# A nanobody against the RutC family protein PH0854

A tyrosine on one of the target's helices sits in the middle of this site, with glutamates on one side, a serine and a glutamine on the other, and a lysine-bearing loop nearby. The target is the RutC family protein PH0854 from Simkania, and the binder is a 114-residue nanobody. All the structures here are computed, and every outcome is a prediction from the modelled interface rather than a measurement.

Target sequence: MSEIQFVETNEAAQPLGHYSQAVIHNGVVYVATQLGIVPSKPIVVGSIEEQTYAALSNVQAILHAAGSDLTKVLKITIYLSDIQLWEQVNTVYMQFFKDHKPARGVIPCGTFHKGFQIAIDTIASL

Starting nanobody: QVQLVESGGGLVQAGGSLRLSCAASGSTDRIYYMGWYRQAPGKQRELVAAILVFGRLEYADSVKGRFTLSRDNAKNTVYLQMNSLKPEDTAVYYCNVLKGGDYWGQGTQVTVSS

Computed backbone of the complex, before any changes:
């Protein structure tokens, strides 16, 4: 049984509690849920496009630190405070994923920490 | 990673104008924003102007109406047009790029004489 590896990078939002940015086990990268928090800056809720860009940038930075990348994303779950935000989110989402089509969930829910409107949960291979 | 090349500073009389330029090179994908901070001796570094990834502009209150930030996306370059300069604008101006973390230029001196 392989050991669990813990991922850390300053290129993504730092954890706000007792968790790792990602863990790696048996060739799979489990990325902690990402909000649109911009690393090294005060927490400010931007437009939904800005939040999506920041959240996906955090995912990408964490995957890079793990030795992975967006083309290796297996499952992505996008939580939204309002499903009517999806079109704006999808425009940004497509810029990041381009031709790669991971398994995807889009789930409406309540608002997040500090009033953020999107959270992104990601599982990738190495 | 990201290299920043600044230009355009110098000495100018009050009421004059200067144009600062900052070109980013290297790994320039996923830039959140580009802009300018300034620091006068003995003071904290403060935001002057920034442009975010989707075009939203932020200006310090002290420069609104006098300074204009623009970006050439093809060249990954931002320009700060500084008009109606005042002695209190005297500072070292630093280019800033946010990509995951902050990248800073070496700084360029702007001196406004009365």
């Amino acid at each position: 049984m392989s050991e669990i590896q813990f991922v850390e990078t300053n290129e993504a939002a730092q954890p706000l509690g007792h968790y790792s940015q990602a863990v790696i086990h048996n060739g799979v990268v489990y990325v902690a849920t990402q909000l649109g928090i911009v690393p090294s800056k005060p927490i400010v809720v931007g437009s939904i496009e800005e939040q999506t860009y920041a959240a996906l940038s955090n995912v990408q930075a964490i995957l890079h630190a793990a030795g992975s990348d967006l083309t290796k994303v297996l499952k992505i779950t996008i939580y939204l405070s309002d499903i009517q935000l999806w079109e704006q989110v999808n425009t940004v989402y497509m810029q990041f994923f381009k031709d790669h089509k991971p398994a995807r969930g889009v789930i409406p829910c309540g608002t997040f920490h500090k009033g953020f409107q999107i959270a992104i949960d990601t599982i990738a291979s190495l | 990673q990201v290299q920043l090349v600044e230009s355009g500073g110098g000495l100018v009389q009050a009421g004059g104008s200067l144009r600062l330029s900052c070109a980013a090179s290297g790994s320039t994908d996923r830039i959140y924003y580009m802009g300018w901070y300034r620091q006068a001796p003995g003071k904290q570094r403060e935001l002057v102007a920034a442009i975010l990834v989707f075009g939203r502009l932020e200006y310090a209150d002290s420069v609104k109406g006098r300074f204009t930030l623009s970006r050439d996306n093809a060249k990954n370059t931002v320009y700060l047009q500084m008009n109606s300069l005042k002695p209190e604008d005297t500072a070292v101006y630093y280019c800033n790029v946010l990509k995951g973390g902050d990248y800073w230029g070496q700084g360029t001196q702007v001196t406004v004489s009365s």

Numbering runs sequentially along each chain, without an antibody scheme. Every swap is in the nanobody, and each round is compared with the parent sequence, the best design so far.

At the start, the nanobody's Ile31, Tyr32, Val53 and Phe54 surround that central tyrosine, the target's Tyr53. Its Arg56 pairs with the target's Glu50, while its Tyr33, Tyr37, Leu98 and Asp102 gather around the target's Lys41.

## CDR3 and the target's loops

The first round, G101L in CDR3, is predicted to bind better. Glycine only grazes the target's Glu11, whereas leucine lies against both Asn10 and Glu11, probably covering surface that was left open. Leu101 is carried forward.

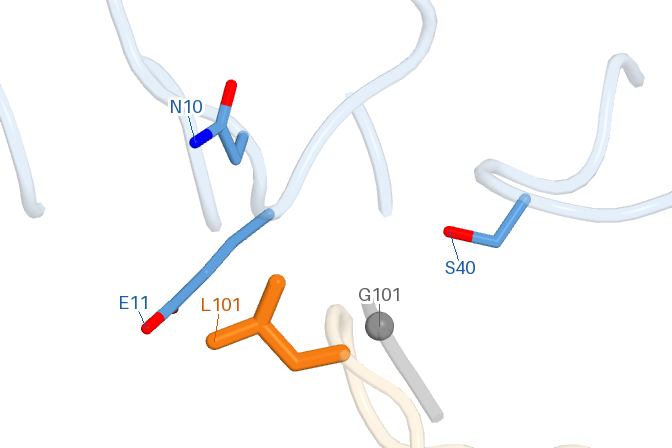
G101L near the target's Asn10, Glu11 and Ser40, with the old side chain gray, the new one orange and target residues blue. Each close-up shows one of several predicted models, with close polar atoms joined by dashes; the discussion ignores those that don't recur across predictions.

Y32F+G100Y also improves predicted binding. In CDR1, Phe32 keeps the contacts with the target's Val38 and Tyr53 and adds Glu50. In CDR3, Tyr100 turns a glancing approach into packing against the target's Glu11 and Pro39, with a backbone hydrogen bond to Ser40. The nanobody's Arg30 also trades its hydrogen bond to the target's Gln60 for a salt bridge with Glu11. Both swaps stay, though this round cannot divide the credit.

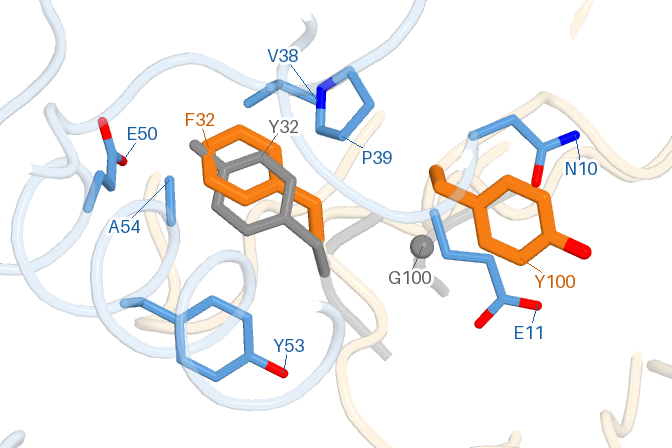
Y32F+G100Y among the target's Asn10, Glu11, Val38, Pro39, Glu50 and Tyr53.

With Y100S, the nanobody is predicted to bind far worse. Serine hydrogen-bonds to the backbone of the target's Glu11 but gives up Pro39 and Ser40, and the nanobody's Arg30 loses its salt bridge. The new bond may hold CDR3 in a less favorable arrangement. Tyr100 remains.

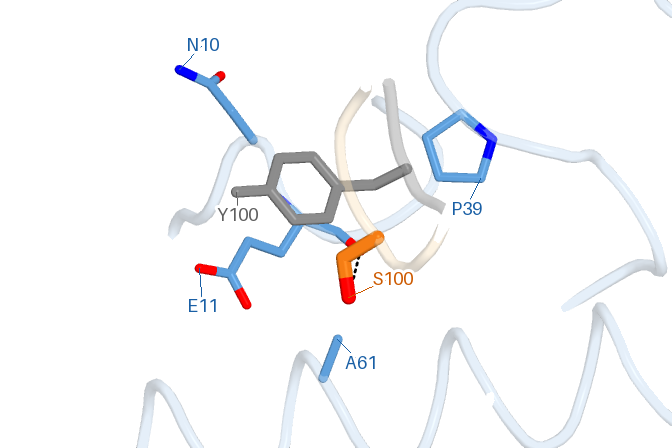
Y100S beside the target's Asn10, Glu11, Pro39 and Ala61.

## CDR2 and the Lys41 loop

R56K in CDR2 is predicted to bind far worse. Arginine forms a salt bridge with the target's Glu50, while the lysine variant cannot be placed reliably on the target. The charge is unchanged, so I suspect that arginine's reach and its flat, multiply hydrogen-bonding guanidinium group matter. The parent stands.

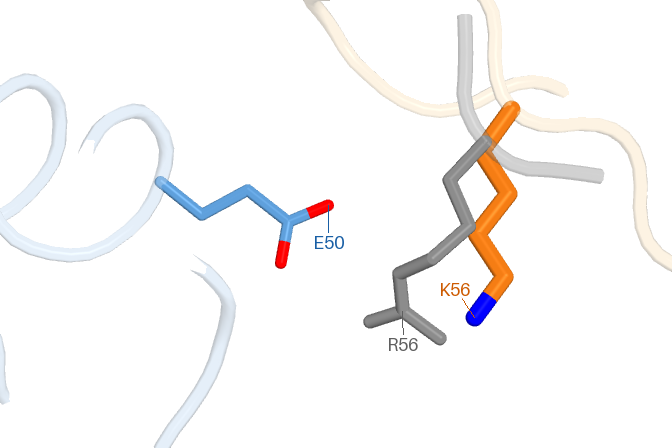
R56K next to the target's Glu50.

Predicted binding gets better with L98H, back in CDR3. Leucine rests against the target's Val38 and Lys41. Histidine keeps the Lys41 contact and hydrogen-bonds to the backbone of Pro39, plausibly a good match for a loop with exposed polar backbone. The nanobody's Tyr33 also gains contacts with Lys41. His98 joins the parent sequence.

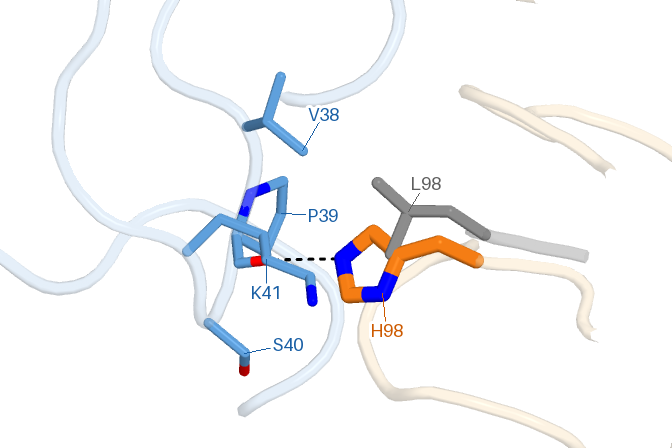
L98H along the target's Val38, Pro39, Ser40 and Lys41.

The CDR2 swap F54K is predicted to bind far worse and is dropped. Phenylalanine nestles among the target's Glu49, Glu50, Tyr53 and Val92; with lysine, the model finds no dependable binding arrangement. Those glutamates might seem to invite a positive charge, but the patch apparently prefers a broad nonpolar face.

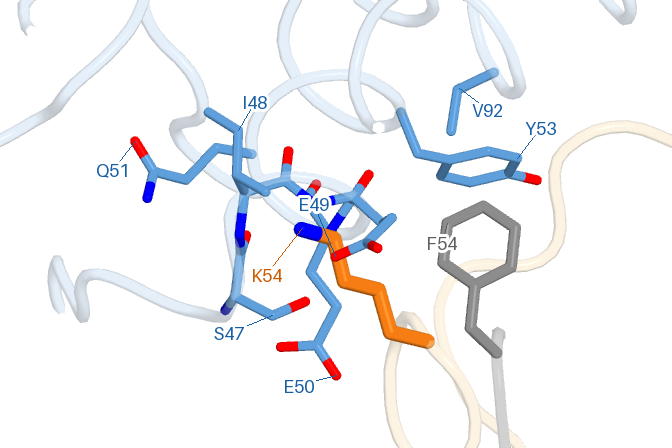
F54K laid onto the parent's pose, near the target's Glu49, Glu50, Tyr53 and Val92.

For I31N+D102T, the prediction is again far worse binding. In the parent, Ile31 in CDR1 makes a backbone hydrogen bond to the target's Tyr53, and Asp102 in CDR3 forms a salt bridge with Lys41. The variant's placement is too uncertain to read. Threonine removes a charge and asparagine could disturb CDR1, but neither can be blamed individually, and neither is kept.

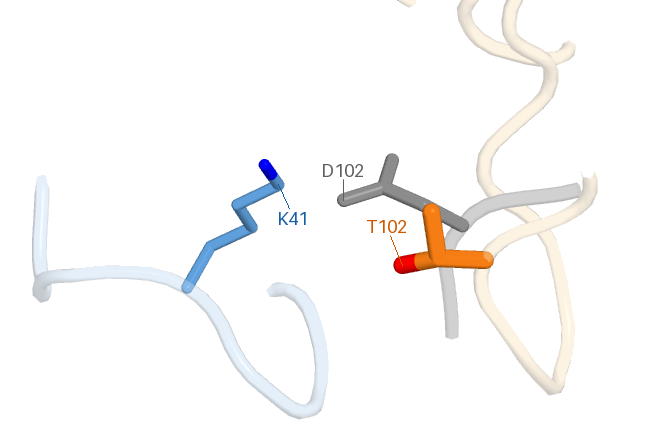
D102T laid onto the parent's pose, beside the target's Lys41.

## Around the Glu11 loop and the Tyr53 helix

Y100G leaves predicted binding about the same. Tyrosine touches the target's Asn10, Glu11 and Pro39 and bonds through its backbone to Ser40; glycine merely brushes the first three. Contacts elsewhere rearrange, with the nanobody's His98 reaching the target's Val38, which may compensate. The ring is therefore dispensable in this parent, and its loss alone is an unlikely explanation for the serine result. Tyr100 stays.

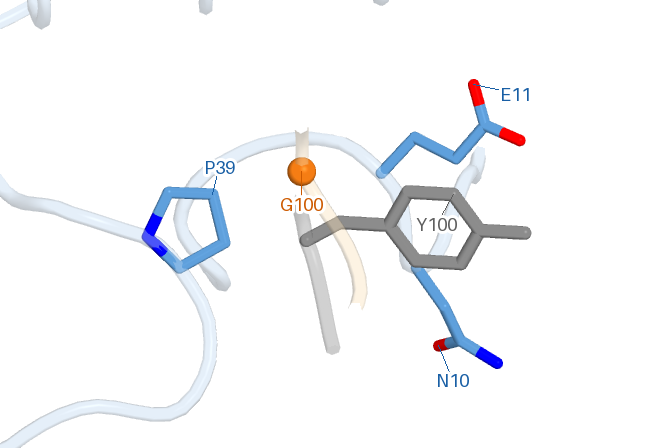
Y100G with the target's Asn10, Glu11 and Pro39.

R30I in CDR1 is predicted to bind far worse. Arginine stretches along the target's Ser57, Gln60 and Ala61, hydrogen-bonding to Gln60 and pairing with Glu11. The isoleucine variant yields no trustworthy complex, perhaps because a short, branched side chain supplies neither the reach nor the polar tip. Arg30 is retained.

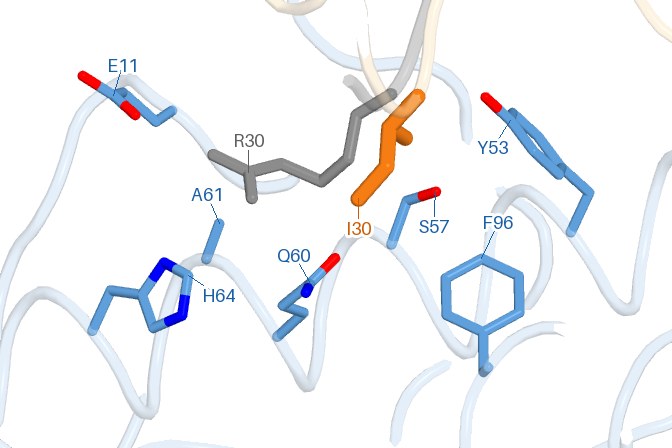
R30I laid onto the parent's pose, near the target's Glu11, Tyr53, Ser57, Gln60 and Ala61.

Reverting with F32Y makes little difference to predicted binding. Either ring contacts the target's Val38, Pro39, Tyr53 and Ala54, and only the Ser57 contact is lost. The hydroxyl seems unimportant, and Phe32 stays. Since each half of Y32F+G100Y can be undone separately in this later parent, the source of that gain remains unresolved.

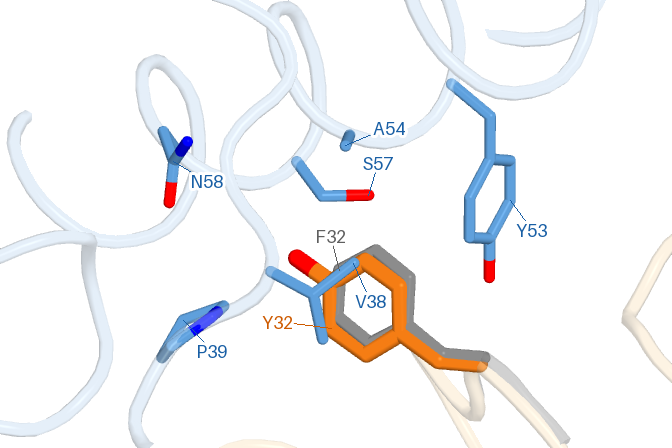
F32Y among the target's Val38, Pro39, Tyr53, Ala54 and Ser57.

R56H is predicted to bind far worse and is set aside. The salt bridge to the target's Glu50 gives way to a backbone hydrogen bond and a contact with Gly46. The whole nanobody shifts, gaining further CDR2 backbone bonds to Glu50 while its Arg30 loses the target's Glu11, Ser57 and Ala61. Together with the lysine result, this suggests that arginine specifically helps set the binding orientation.

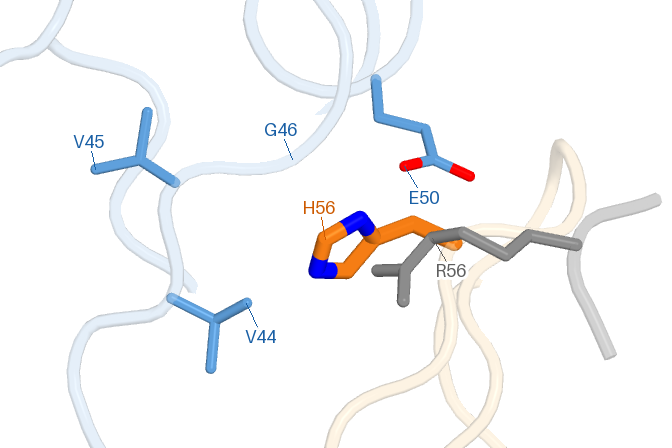
R56H near the target's Val44, Val45, Gly46 and Glu50.

## CDR1 between Lys41 and the helices

Y33L in CDR1 is predicted to bind better. Tyrosine leans on the target's Lys41 and hydrogen-bonds to it, whereas leucine hardly reaches it. The neighboring Phe32 moves its contacts from the target's Pro39, Ala54 and Ser57 toward Glu50. The lost bond does not explain a gain, but less bulk may let CDR1 settle more comfortably. Leu33 enters the parent sequence.

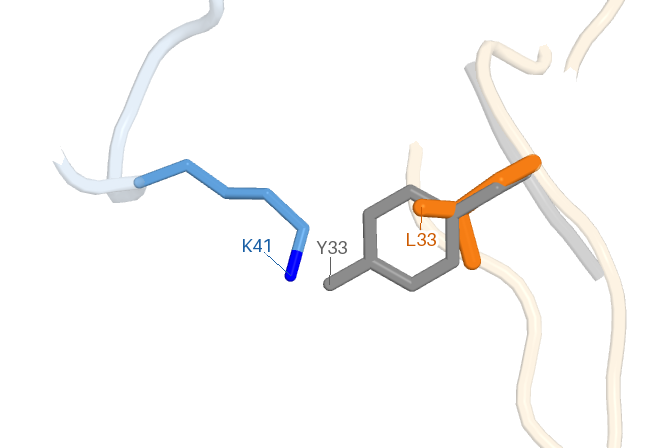
Y33L beside the target's Lys41.

F32P+F54I is predicted to bind far worse and is discarded. It removes two rings that contact the target's Glu50 and Tyr53, and no convincing complex emerges. Proline also constrains the CDR1 backbone, and isoleucine offers no flat face to Tyr53 or Val92. Either swap, or both, could be responsible.

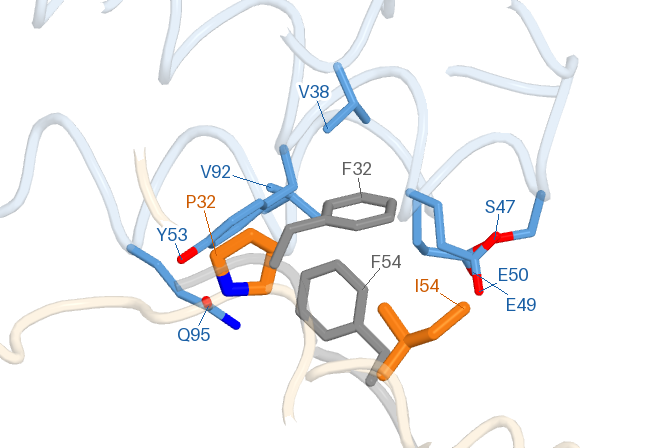
F32P+F54I laid onto the parent's pose, with the target's Val38, Glu49, Glu50, Tyr53 and Val92.

L33F weakens predicted binding, so leucine stays. The ring restores packing against the target's Lys41, and the nanobody's Phe32 returns to Pro39, Ala54 and Ser57 while leaving Glu50. That mirrors the arrangement with Tyr33, suggesting that aromatic bulk, more than the hydroxyl, is the liability here.

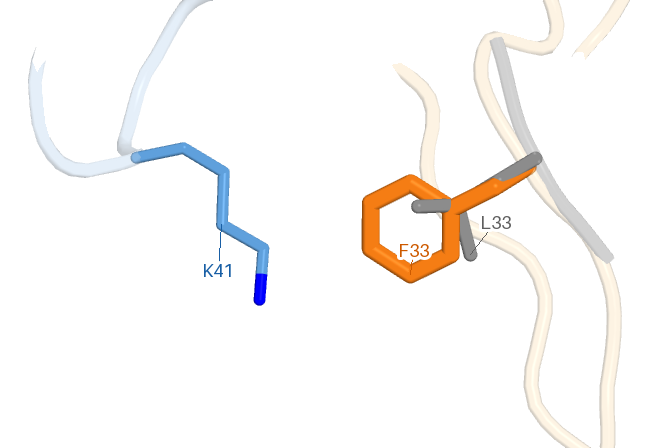
L33F next to the target's Lys41.

With R30N, binding is predicted to be far worse. In this parent, arginine lies along the target's Ser57, Gln60 and Ala61 without the Glu11 salt bridge. Asparagine hydrogen-bonds to Ser57 and Gln60 and, through its backbone, to Tyr53, yet these bonds do not make up for the change. As with isoleucine, the missing length or charge probably matters, and Arg30 stays.

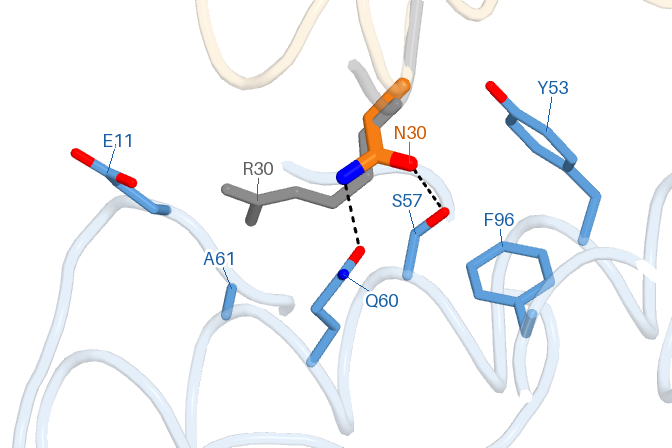
R30N near the target's Glu11, Tyr53, Ser57, Gln60 and Ala61.

L33E is predicted to bind far worse and is not kept. Leucine only skims the target's Lys41, and although glutamate could in principle pair with it, the variant has no reliable docked position. The cost of partly burying a charge is one possible reason.

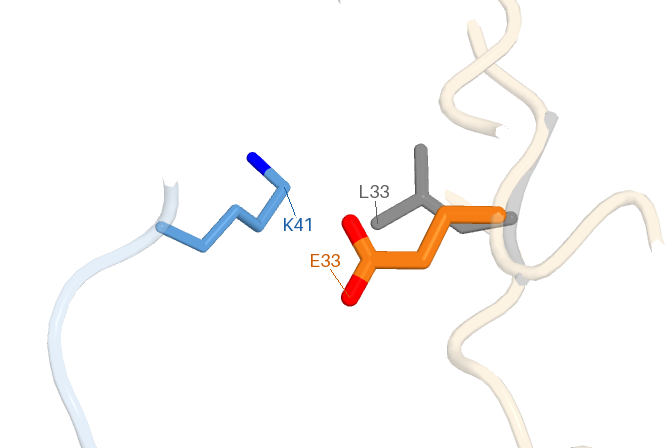
L33E laid onto the parent's pose, beside the target's Lys41.

## The assembled interface

The best design carries Y32F+Y33L+L98H+G100Y+G101L. It is predicted to bind far better than the starting nanobody, and its interface is modelled with confidence.

Final nanobody: QVQLVESGGGLVQAGGSLRLSCAASGSTDRIFLMGWYRQAPGKQRELVAAILVFGRLEYADSVKGRFTLSRDNAKNTVYLQMNSLKPEDTAVYYCNVHKYLDYWGQGTQVTVSS

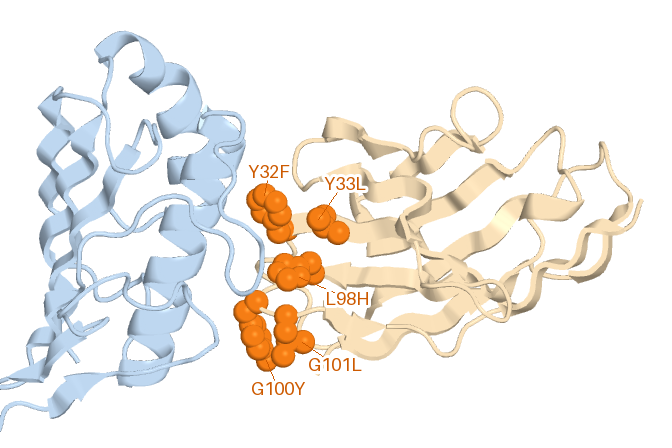
The final complex, with the target pale blue, the nanobody pale orange and side chains that differ from the start as orange spheres.

On the target's helices, the predictions favor two arginines flanking a nonpolar cluster. The nanobody's Arg56 pairs with the target's Glu50, and its Arg30 extends along Ser57, Gln60 and Ala61. Between them, the nanobody's Ile31, Val53, Phe54 and a ring at 32, either phenylalanine or tyrosine, surround the target's Tyr53.

Along the target's loops, they favor histidine at nanobody position 98 to bond with the Pro39 backbone, leucine over glycine at 101, and leucine at 33. Position 100 accepts tyrosine or glycine, though serine fares badly in the parent where it is tried.

The predictions argue against replacing either arginine, placing lysine at 54, or putting a ring or glutamate at 33, and against the pairs I31N+D102T and F32P+F54I. On this surface, a nearby opposite charge or an extra hydrogen bond is no guarantee of better predicted binding.